The target was a DUF5625 family protein.

Target sequence: MLKIGVIIMALMSCLHAGWFGDLFDDTPKPPIEVPIDMSKAGIVADFVIRSDDSEKYRDFWLVFVRYPSGKYREEIKDSTPWLDEFIGGGTRNIDGSEIKGTITPVKLTIYRLEKDKEPTLFYEATIEAGGRDARGFYLLDGRKMAHDMRWVKEMRLPKGKYRIRLENLKAFPELKEIEMYFAIHGMRKI

Starting minibinder sequence: MLTAEQVVEFLENPEIDEPPAELGEAAKPGLYFVTNGSLDPDDYDVMLPDGEIIDLDEFVDRVNA

Predicted complex (target, then binder):
């Protein structure tokens, strides 16, 4: 329930934010998070979004829910020490390279959708996603909650509608117990 | 008075469960802090509940205002 709250608020914000621009178009805009199940191979996400800014970079993430404090952190950390190794990051291999953890290969497919036209392929690639490229945090009832984030892709999306499809190319049964999301947002500031 | 360093210490230190008081009062559903792996406060983004993205320093300034 708490994990769904972040997604619901983002989706609710997107719906309301479209009020004056597209009164009858409730297609959500980034930021977007959708829950995914990487325990089995196959399509894990398939949804439609609207891009309202052709120049804005959008980052696509695999998100692992972590609880770095409180009773949820203790329960997860004590029962899933393997998850730190799975995600990677924070330490280096002997040769100095970054530890990537267990690679989660995905296929990202994006179709551009235009009124009265067949969907056209905009982007498609297999990504050997690995490592921990970002961390996110939020507060829920005063408690710190955490996400470990694994980068998939960054791109600009010209104004329009897009069907975003993510396929998990390898089953990871151990991830059945781990809450995960596929996220799109432009939170890359340097 | 809240500082960006206090926010990062709270977020990143697993031994700290309680937010600084000003942060706890400012926290609303949908507030999200992101870093690309750096512990430097200058490398944090804050996504506000309405989807606006600001620097951590700007967020702290708004909290202290």
């Amino acid at each position: 329930m708490l994990k769904i709250g972040v997604i619901i608020m983002a989706l609710m914000s997107c719906l309301h934010a479209g009020w004056f621009g597209d009164l009858f178009d409730d297609t959500p805009k980034p930021p977007i998070e959708v829950p995914i199940d990487m325990s089995k191979a196959g399509i894990v996400a398939d949804f439609v979004i609207r891009s309202d800014d052709s120049e804005k970079y959008r980052d696509f993430w695999l998100v692992f829910v972590r609880y770095p404090s409180g009773k949820y952190r203790e329960e997860i950390k004590d029962s899933t020490p393997w998850l730190d190794e799975f995600i990677g990051g924070g330490t280096r291999n002997i040769d100095g390279s970054e530890i990537k953890g267990t690679i989660t290969p995905v296929k990202l497919t994006i179709y551009r959708l235009e009124k009265d036209k067949e969907p056209t392929l905009f982007y498609e690639a297999t990504i050997e996603a690995g490592g921990r490229d970002a961390r996110g945090f939020y507060l829920l009832d005063g408690r710190k909650m955490a996400h470990d984030m694994r980068w998939v892709k960054e791109m600009r999306l010209p104004k329009g509608k897009y069907r975003i499809r993510l396929e998990n190319l390898k089953a990871f049964p151990e991830l059945k117990e781990i809450e995960m999301y596929f996220a799109i947002h432009g939170m890359r500031k340097i | 008075m809240l500082t960006a360093e206090q926010v990062v210490e709270f977020l990143e230190n697993p031994e700290i469960d309680e937010p600084p008081a000003e942060l706890g009062e400012a926290a609303k559903p949908g507030l999200y802090f992101v870093t690309n792996g750096s512990l430097d406060p200058d490398d944090y983004d804050v996504m506000l509940p309405d989807g606006e993205i600001i620097d951590l320093d700007e967020f702290v300034d708004r909290v202290n205002a």

All structures and binding outcomes described here were predicted by computation, and none was measured.

The first design made the binder replacement Thr35→Asp, and predicted affinity was lower. In strand 1, threonine had packed against target Arg135 while their backbones hydrogen-bonded. Aspartate kept the backbone bond and formed a salt bridge, but binder Gly37 lost its hydrogen bond to the same arginine. The charge pair may not have repaid that loss or aspartate's poor fit to strands. The starting sequence remained the baseline, the best design so far and the one on which the next was built.

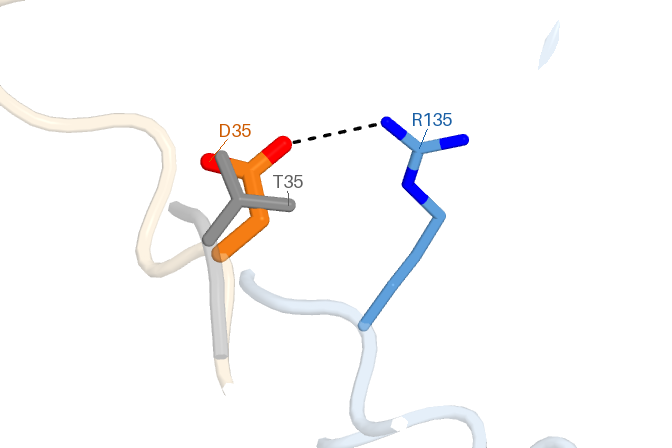
Binder Thr35→Asp beside target Arg135, with the old side chain gray, the new one orange and the target blue. These views use one predicted model apiece and draw its polar contacts as dashes; the text goes by what most predictions agree on, which may be fewer bonds.

With Ala27→Ile, in a binder loop, the modelled interface deteriorated. Both side chains rested against target Leu139, so the extra bulk found no new partner. Contacts appeared elsewhere, including a salt bridge from binder Glu15 to target Arg73, but these gains did not explain the decline. Alanine was retained.

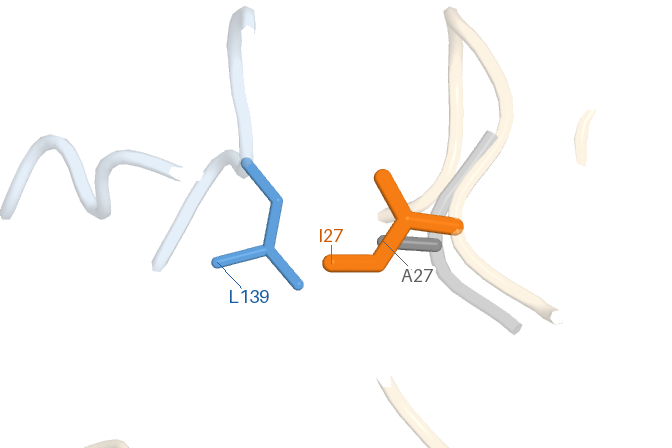
Binder Ala27→Ile next to target Leu139.

The paired replacements Ile16→Val and Tyr32→Leu were predicted to be harmful. At loop position 16, the backbone hydrogen bond to target Lys144 survived. In strand 1, leucine still lay against target Gly136, Phe137 and Tyr138, but lacked tyrosine's packing and hydrogen bond with target His147. Losing the ring and its hydroxyl was a plausible cause, although the replacements were not tested separately. Neither was kept.

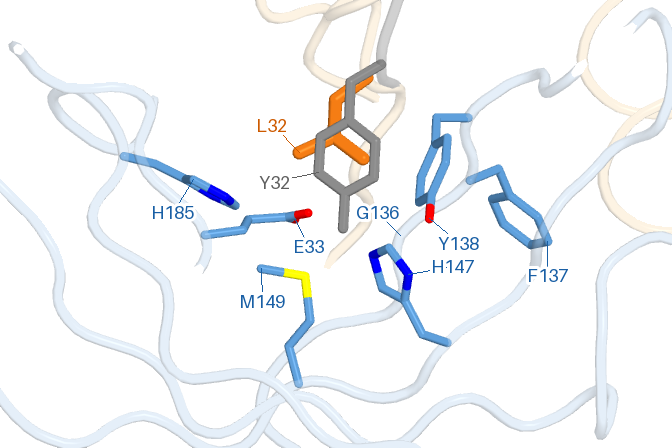
Binder Tyr32→Leu among target residues including Gly136, Phe137, Tyr138 and His147.

Leu23→Tyr together with Leu31→Ile gave much lower predicted affinity. Binder Leu23, in helix 2, had only grazed target Leu139, and Leu31, in a loop, had lightly touched target Phe137 through Leu139. Neither new residue held a steady contact. The binder shifted, and its Leu11 and Asn13 lost their backbone hydrogen bonds to target Lys144. One or both leucines may have helped position the parts of the binder that made contact, and both stayed.

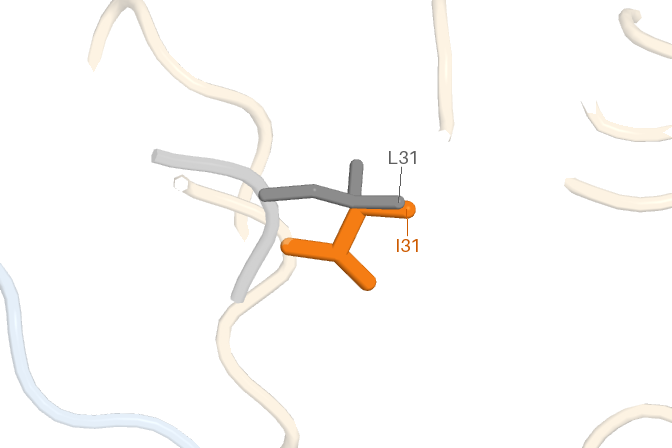
Binder Leu31→Ile, with no target residue near enough to be shown.

Phe33→Tyr, in strand 1, was predicted to be damaging. The backbone pairing with target Phe137 persisted, but the ring now packed against target Leu139 instead of Phe137. The binder moved, losing the bond from its Gly37 to target Arg135 and the contact of its Asp45 with target Met187. The added hydroxyl may have been hard to accommodate among these hydrophobic side chains, and the baseline was unchanged.

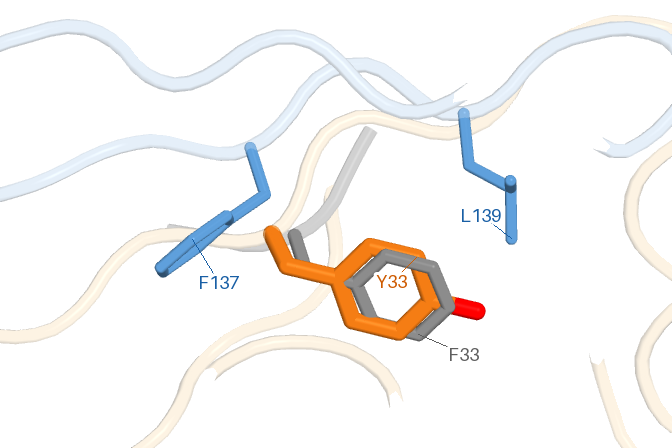
Binder Phe33→Tyr with target Phe137 and Leu139.

When Leu11→Gln was combined with Val34→Phe, the modelled interface deteriorated. In helix 1, glutamine touched target Gly136 as well as Phe137, but leucine's backbone hydrogen bond to target Lys144 was gone. In strand 1, valine had packed against target Met187, whereas phenylalanine merely brushed Arg135 and Gly136. Either a polar group in a hydrophobic spot or a ring too large for its place could have been responsible. The pair was dropped.

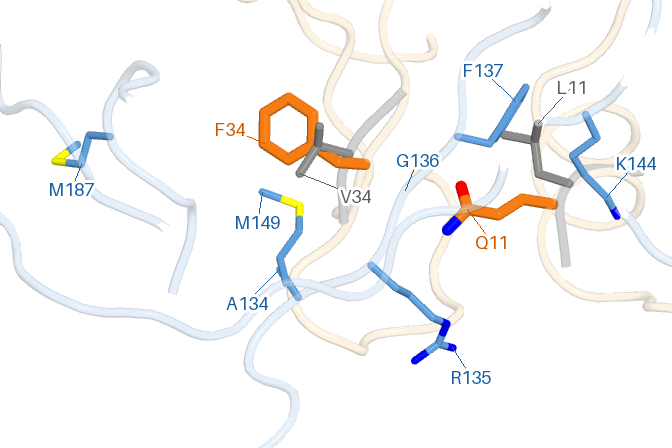
Binder Leu11→Gln and Val34→Phe near target residues including Arg135, Gly136, Phe137, Lys144 and Met187.

Predicted affinity was far lower after Phe33→Trp. Tryptophan preserved both the backbone pairing and the packing with target Phe137, and also reached target Leu139, so the contacts alone did not account for the result. Taken with the tyrosine design, it suggested that this position had little room for anything larger than phenylalanine, which was retained.

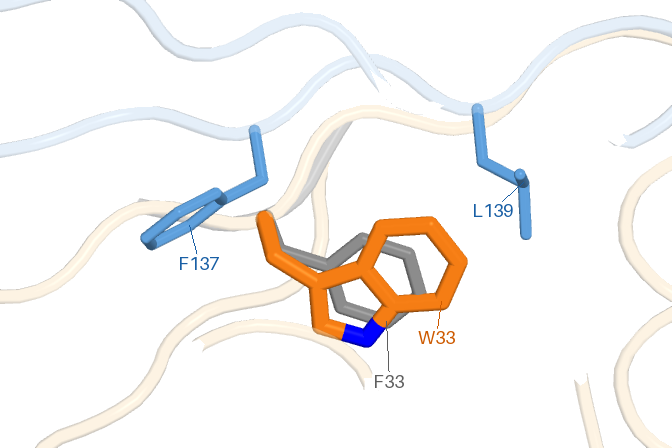
Binder Phe33→Trp alongside target Phe137 and Leu139.

The strand 2 replacement Val46→Thr was predicted to be harmful. Valine had made only glancing contact with target Met187, and threonine made none consistently. Binder Phe33 also stopped packing against target Phe137. Since threonine has nearly the shape of valine, its polarity may have disturbed the binder's own packing and, indirectly, the interface. Valine stayed.

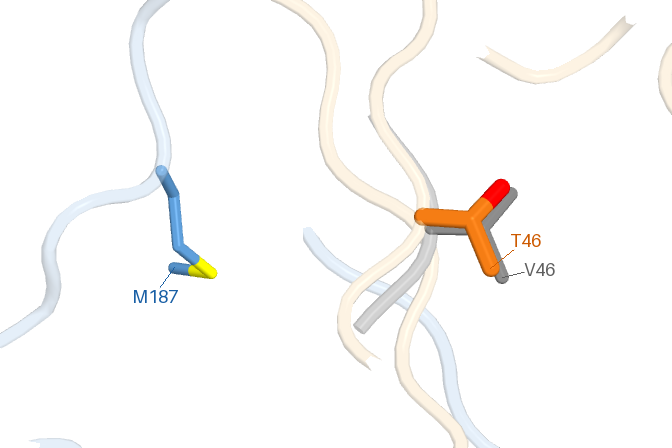
Binder Val46→Thr near target Met187.

With Pro14→Met, the modelled interface deteriorated sharply. This loop proline had sat just within reach of target Pro68, Ser69 and Lys144, and without it the binder could not be placed on the target with confidence. Proline restricts the backbone, so it may have shaped the loop that hydrogen-bonded to Lys144, but there were no reliable new contacts to check this against. The replacement was discarded.

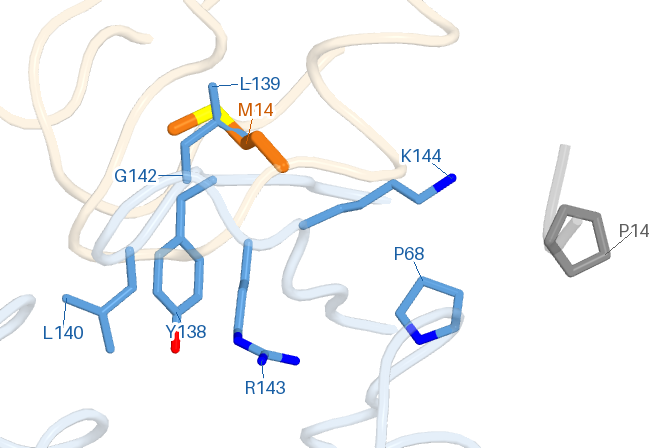
Binder Pro14→Met, laid onto the earlier design's pose, near target residues including Pro68 and Lys144.

Asp17→Trp, in the same loop, lowered predicted affinity. Aspartate had hydrogen-bonded to target Ser69 and the backbone of Gly70. Tryptophan instead lay against target Tyr67, Pro68, Lys77 and Asp78, with the binder docked differently. An indole cannot accept hydrogen bonds as a carboxylate does, and the new packing apparently did not compensate. The starting sequence was still the baseline.

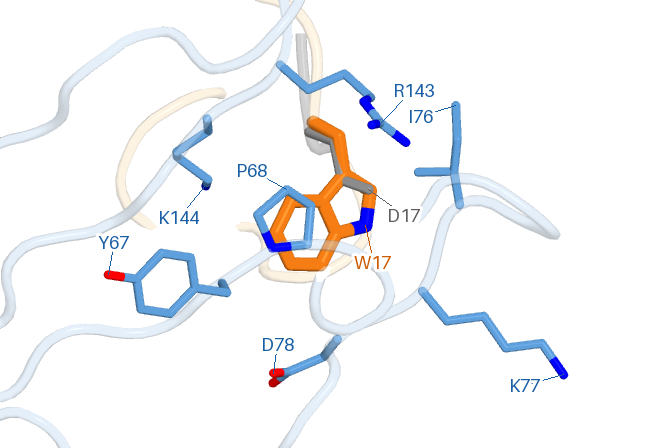
Binder Asp17→Trp, with the old binder laid onto the new pose, near target residues including Tyr67, Pro68, Lys77 and Asp78.

Ile53→Trp, in strand 3, was predicted to be advantageous. Isoleucine had packed against target Met187, whereas tryptophan hydrogen-bonded to the backbone of target Gly186 and lay against Arg188. An indole offers both an NH donor and a flat face suited to arginine, which could explain the gain. Binder Val34 also switched from Met187 to Arg188, and binder Tyr32 added packing with target Met149 and His185. This design became the baseline.

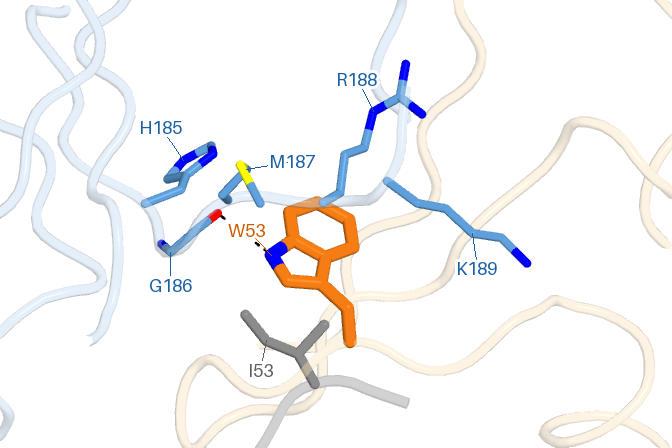
Binder Ile53→Trp beside target His185, Gly186, Met187, Arg188 and Lys189.

On that baseline, Gly24→Ala with Trp53→Thr gave much lower predicted affinity. Position 24, in helix 2, had no lasting target contact before or after. Threonine at 53 still bonded to the backbone of target Gly186, but did not pack against Arg188, and binder Val34 and Asn36 lost that arginine too. This suggested that the hydrogen bond could not stand in for the large ring, though a cost from Ala24 could not be excluded. Neither replacement was carried forward.

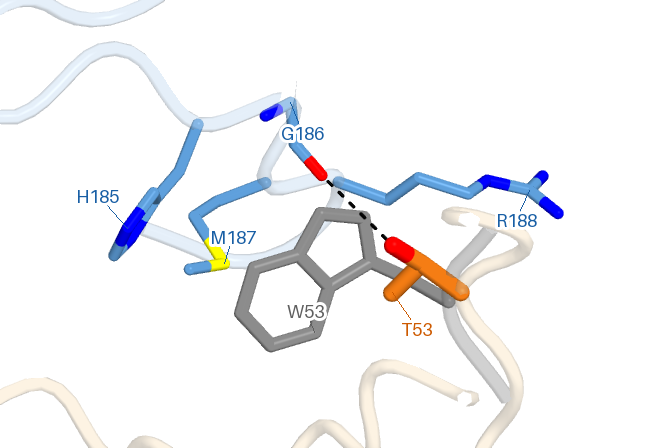
Binder Trp53→Thr with target His185, Gly186, Met187 and Arg188.

The combination of Asn36→Ile and Pro49→Trp, both in loops, was predicted to be very damaging. Isoleucine exchanged asparagine's hydrogen bond to target Arg188 for packing against that residue and target Trp61, while position 49 still only skimmed target Pro31. Nearby, binder Val34 came away from Arg188, and Gly37 bonded to target Asp133 instead of Arg135. The lost polar contact, the lost rigidity of proline, or both may have mattered. The baseline stood.

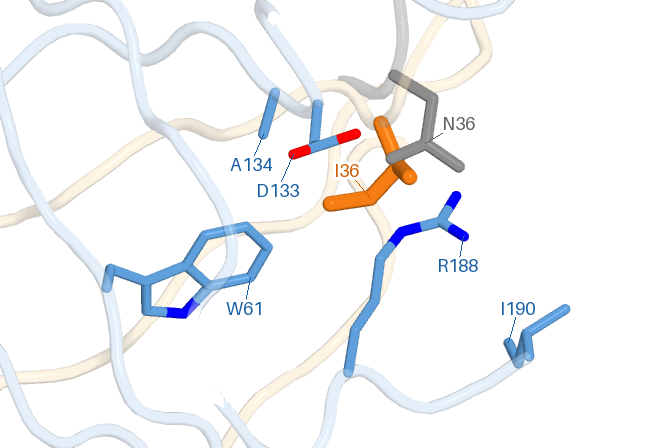
Binder Asn36→Ile among target residues including Trp61, Asp133 and Arg188.

When Glu12→Asp was combined with Gly24→Arg, the modelled interface improved. In helix 1, the shorter aspartate kept the salt bridge to target Arg135 but gave up glutamate's packing against target Phe137. Arginine at 24 came lightly against target Gly142, where glycine had made no steady contact. These contacts did not readily explain the gain. Arginine favors helices more than glycine does and may have steadied helix 2, but neither replacement could be credited alone. Both entered the baseline.

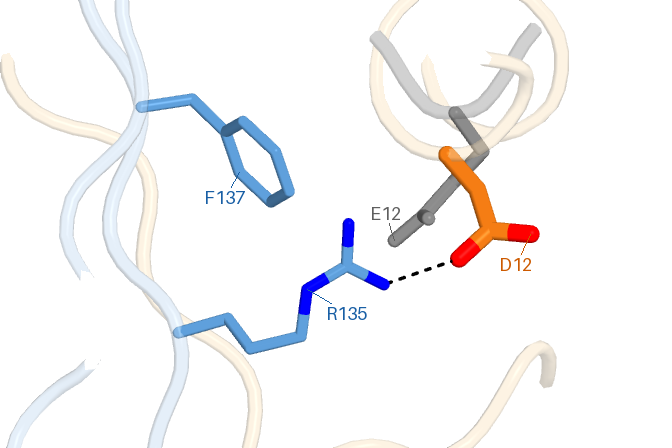
Binder Glu12→Asp with target Arg135 and Phe137.

Tyr32→Ala left predicted affinity far lower. Tyrosine had spanned target Gly136, Phe137, Tyr138, His147, Met149 and His185, with a hydrogen bond to His147. Alanine scarcely reached Phe137 and Tyr138, and the binder shifted, its Leu23 and Leu31 engaging target Leu139. As a single replacement, this was more direct evidence than the earlier leucine design that tyrosine anchored the modelled complex. Tyrosine was kept.

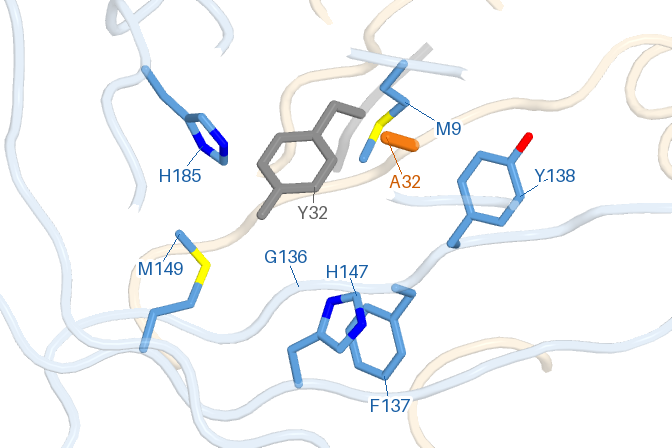
Binder Tyr32→Ala among target residues including Phe137, Tyr138, His147, Met149 and His185.

The loop replacement Asn13→Asp was predicted to be tolerated, with essentially no change either way. The hydrogen bond to target Lys144 came from the backbone and survived, as might be expected with a side chain of similar shape. Binder Pro14 traded its bond to target Gly70 for packing against target Tyr67, and binder Asp17 lost its bond to target Ser69. With no clear gain, asparagine stayed.

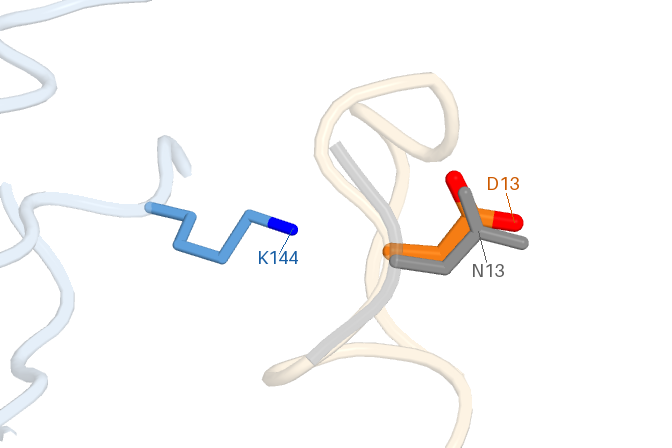
Binder Asn13→Asp next to target Lys144.

The best design overall carried Glu12→Asp, Gly24→Arg and Ile53→Trp. Its predicted affinity was much higher than that of the starting minibinder, and its interface was modelled with confidence.

Final minibinder sequence: MLTAEQVVEFLDNPEIDEPPAELREAAKPGLYFVTNGSLDPDDYDVMLPDGEWIDLDEFVDRVNA

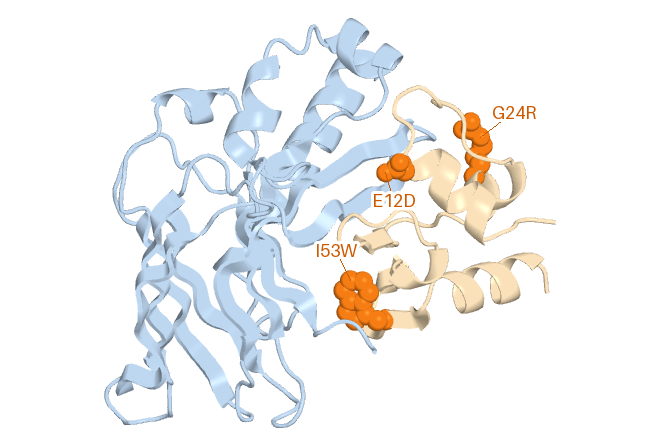
The whole final complex, with the target pale blue, the binder pale orange and the side chains of binder Asp12, Arg24 and Trp53 as orange spheres.

Against this target, the predictions favored a binder whose strand 1 paired, through the backbones of Phe33 and Thr35, with target Phe137 and Arg135. Along that strand they favored tyrosine at 32, to cover a broad patch and bond to target His147, phenylalanine rather than a larger aromatic at 33, and threonine over aspartate at 35. At binder position 53 they preferred tryptophan, whose ring could both donate a hydrogen bond to target Gly186 and lie against Arg188.

Elsewhere, the favored design placed hydrophobic Phe10 and Leu11 against target Leu139 and Phe137, and held target Lys144 with backbone groups from helix 1 and the following loop. It had short acidic side chains at 12 and 17, facing target Arg135 and Ser69 respectively, although Asp12 was supported only in company with Arg24. The predictions argued against shrinking Tyr32 or Trp53, removing Pro14, making Val46 polar, or adding bulk at 17, 27 or 33, even where the larger side chain brought new contacts.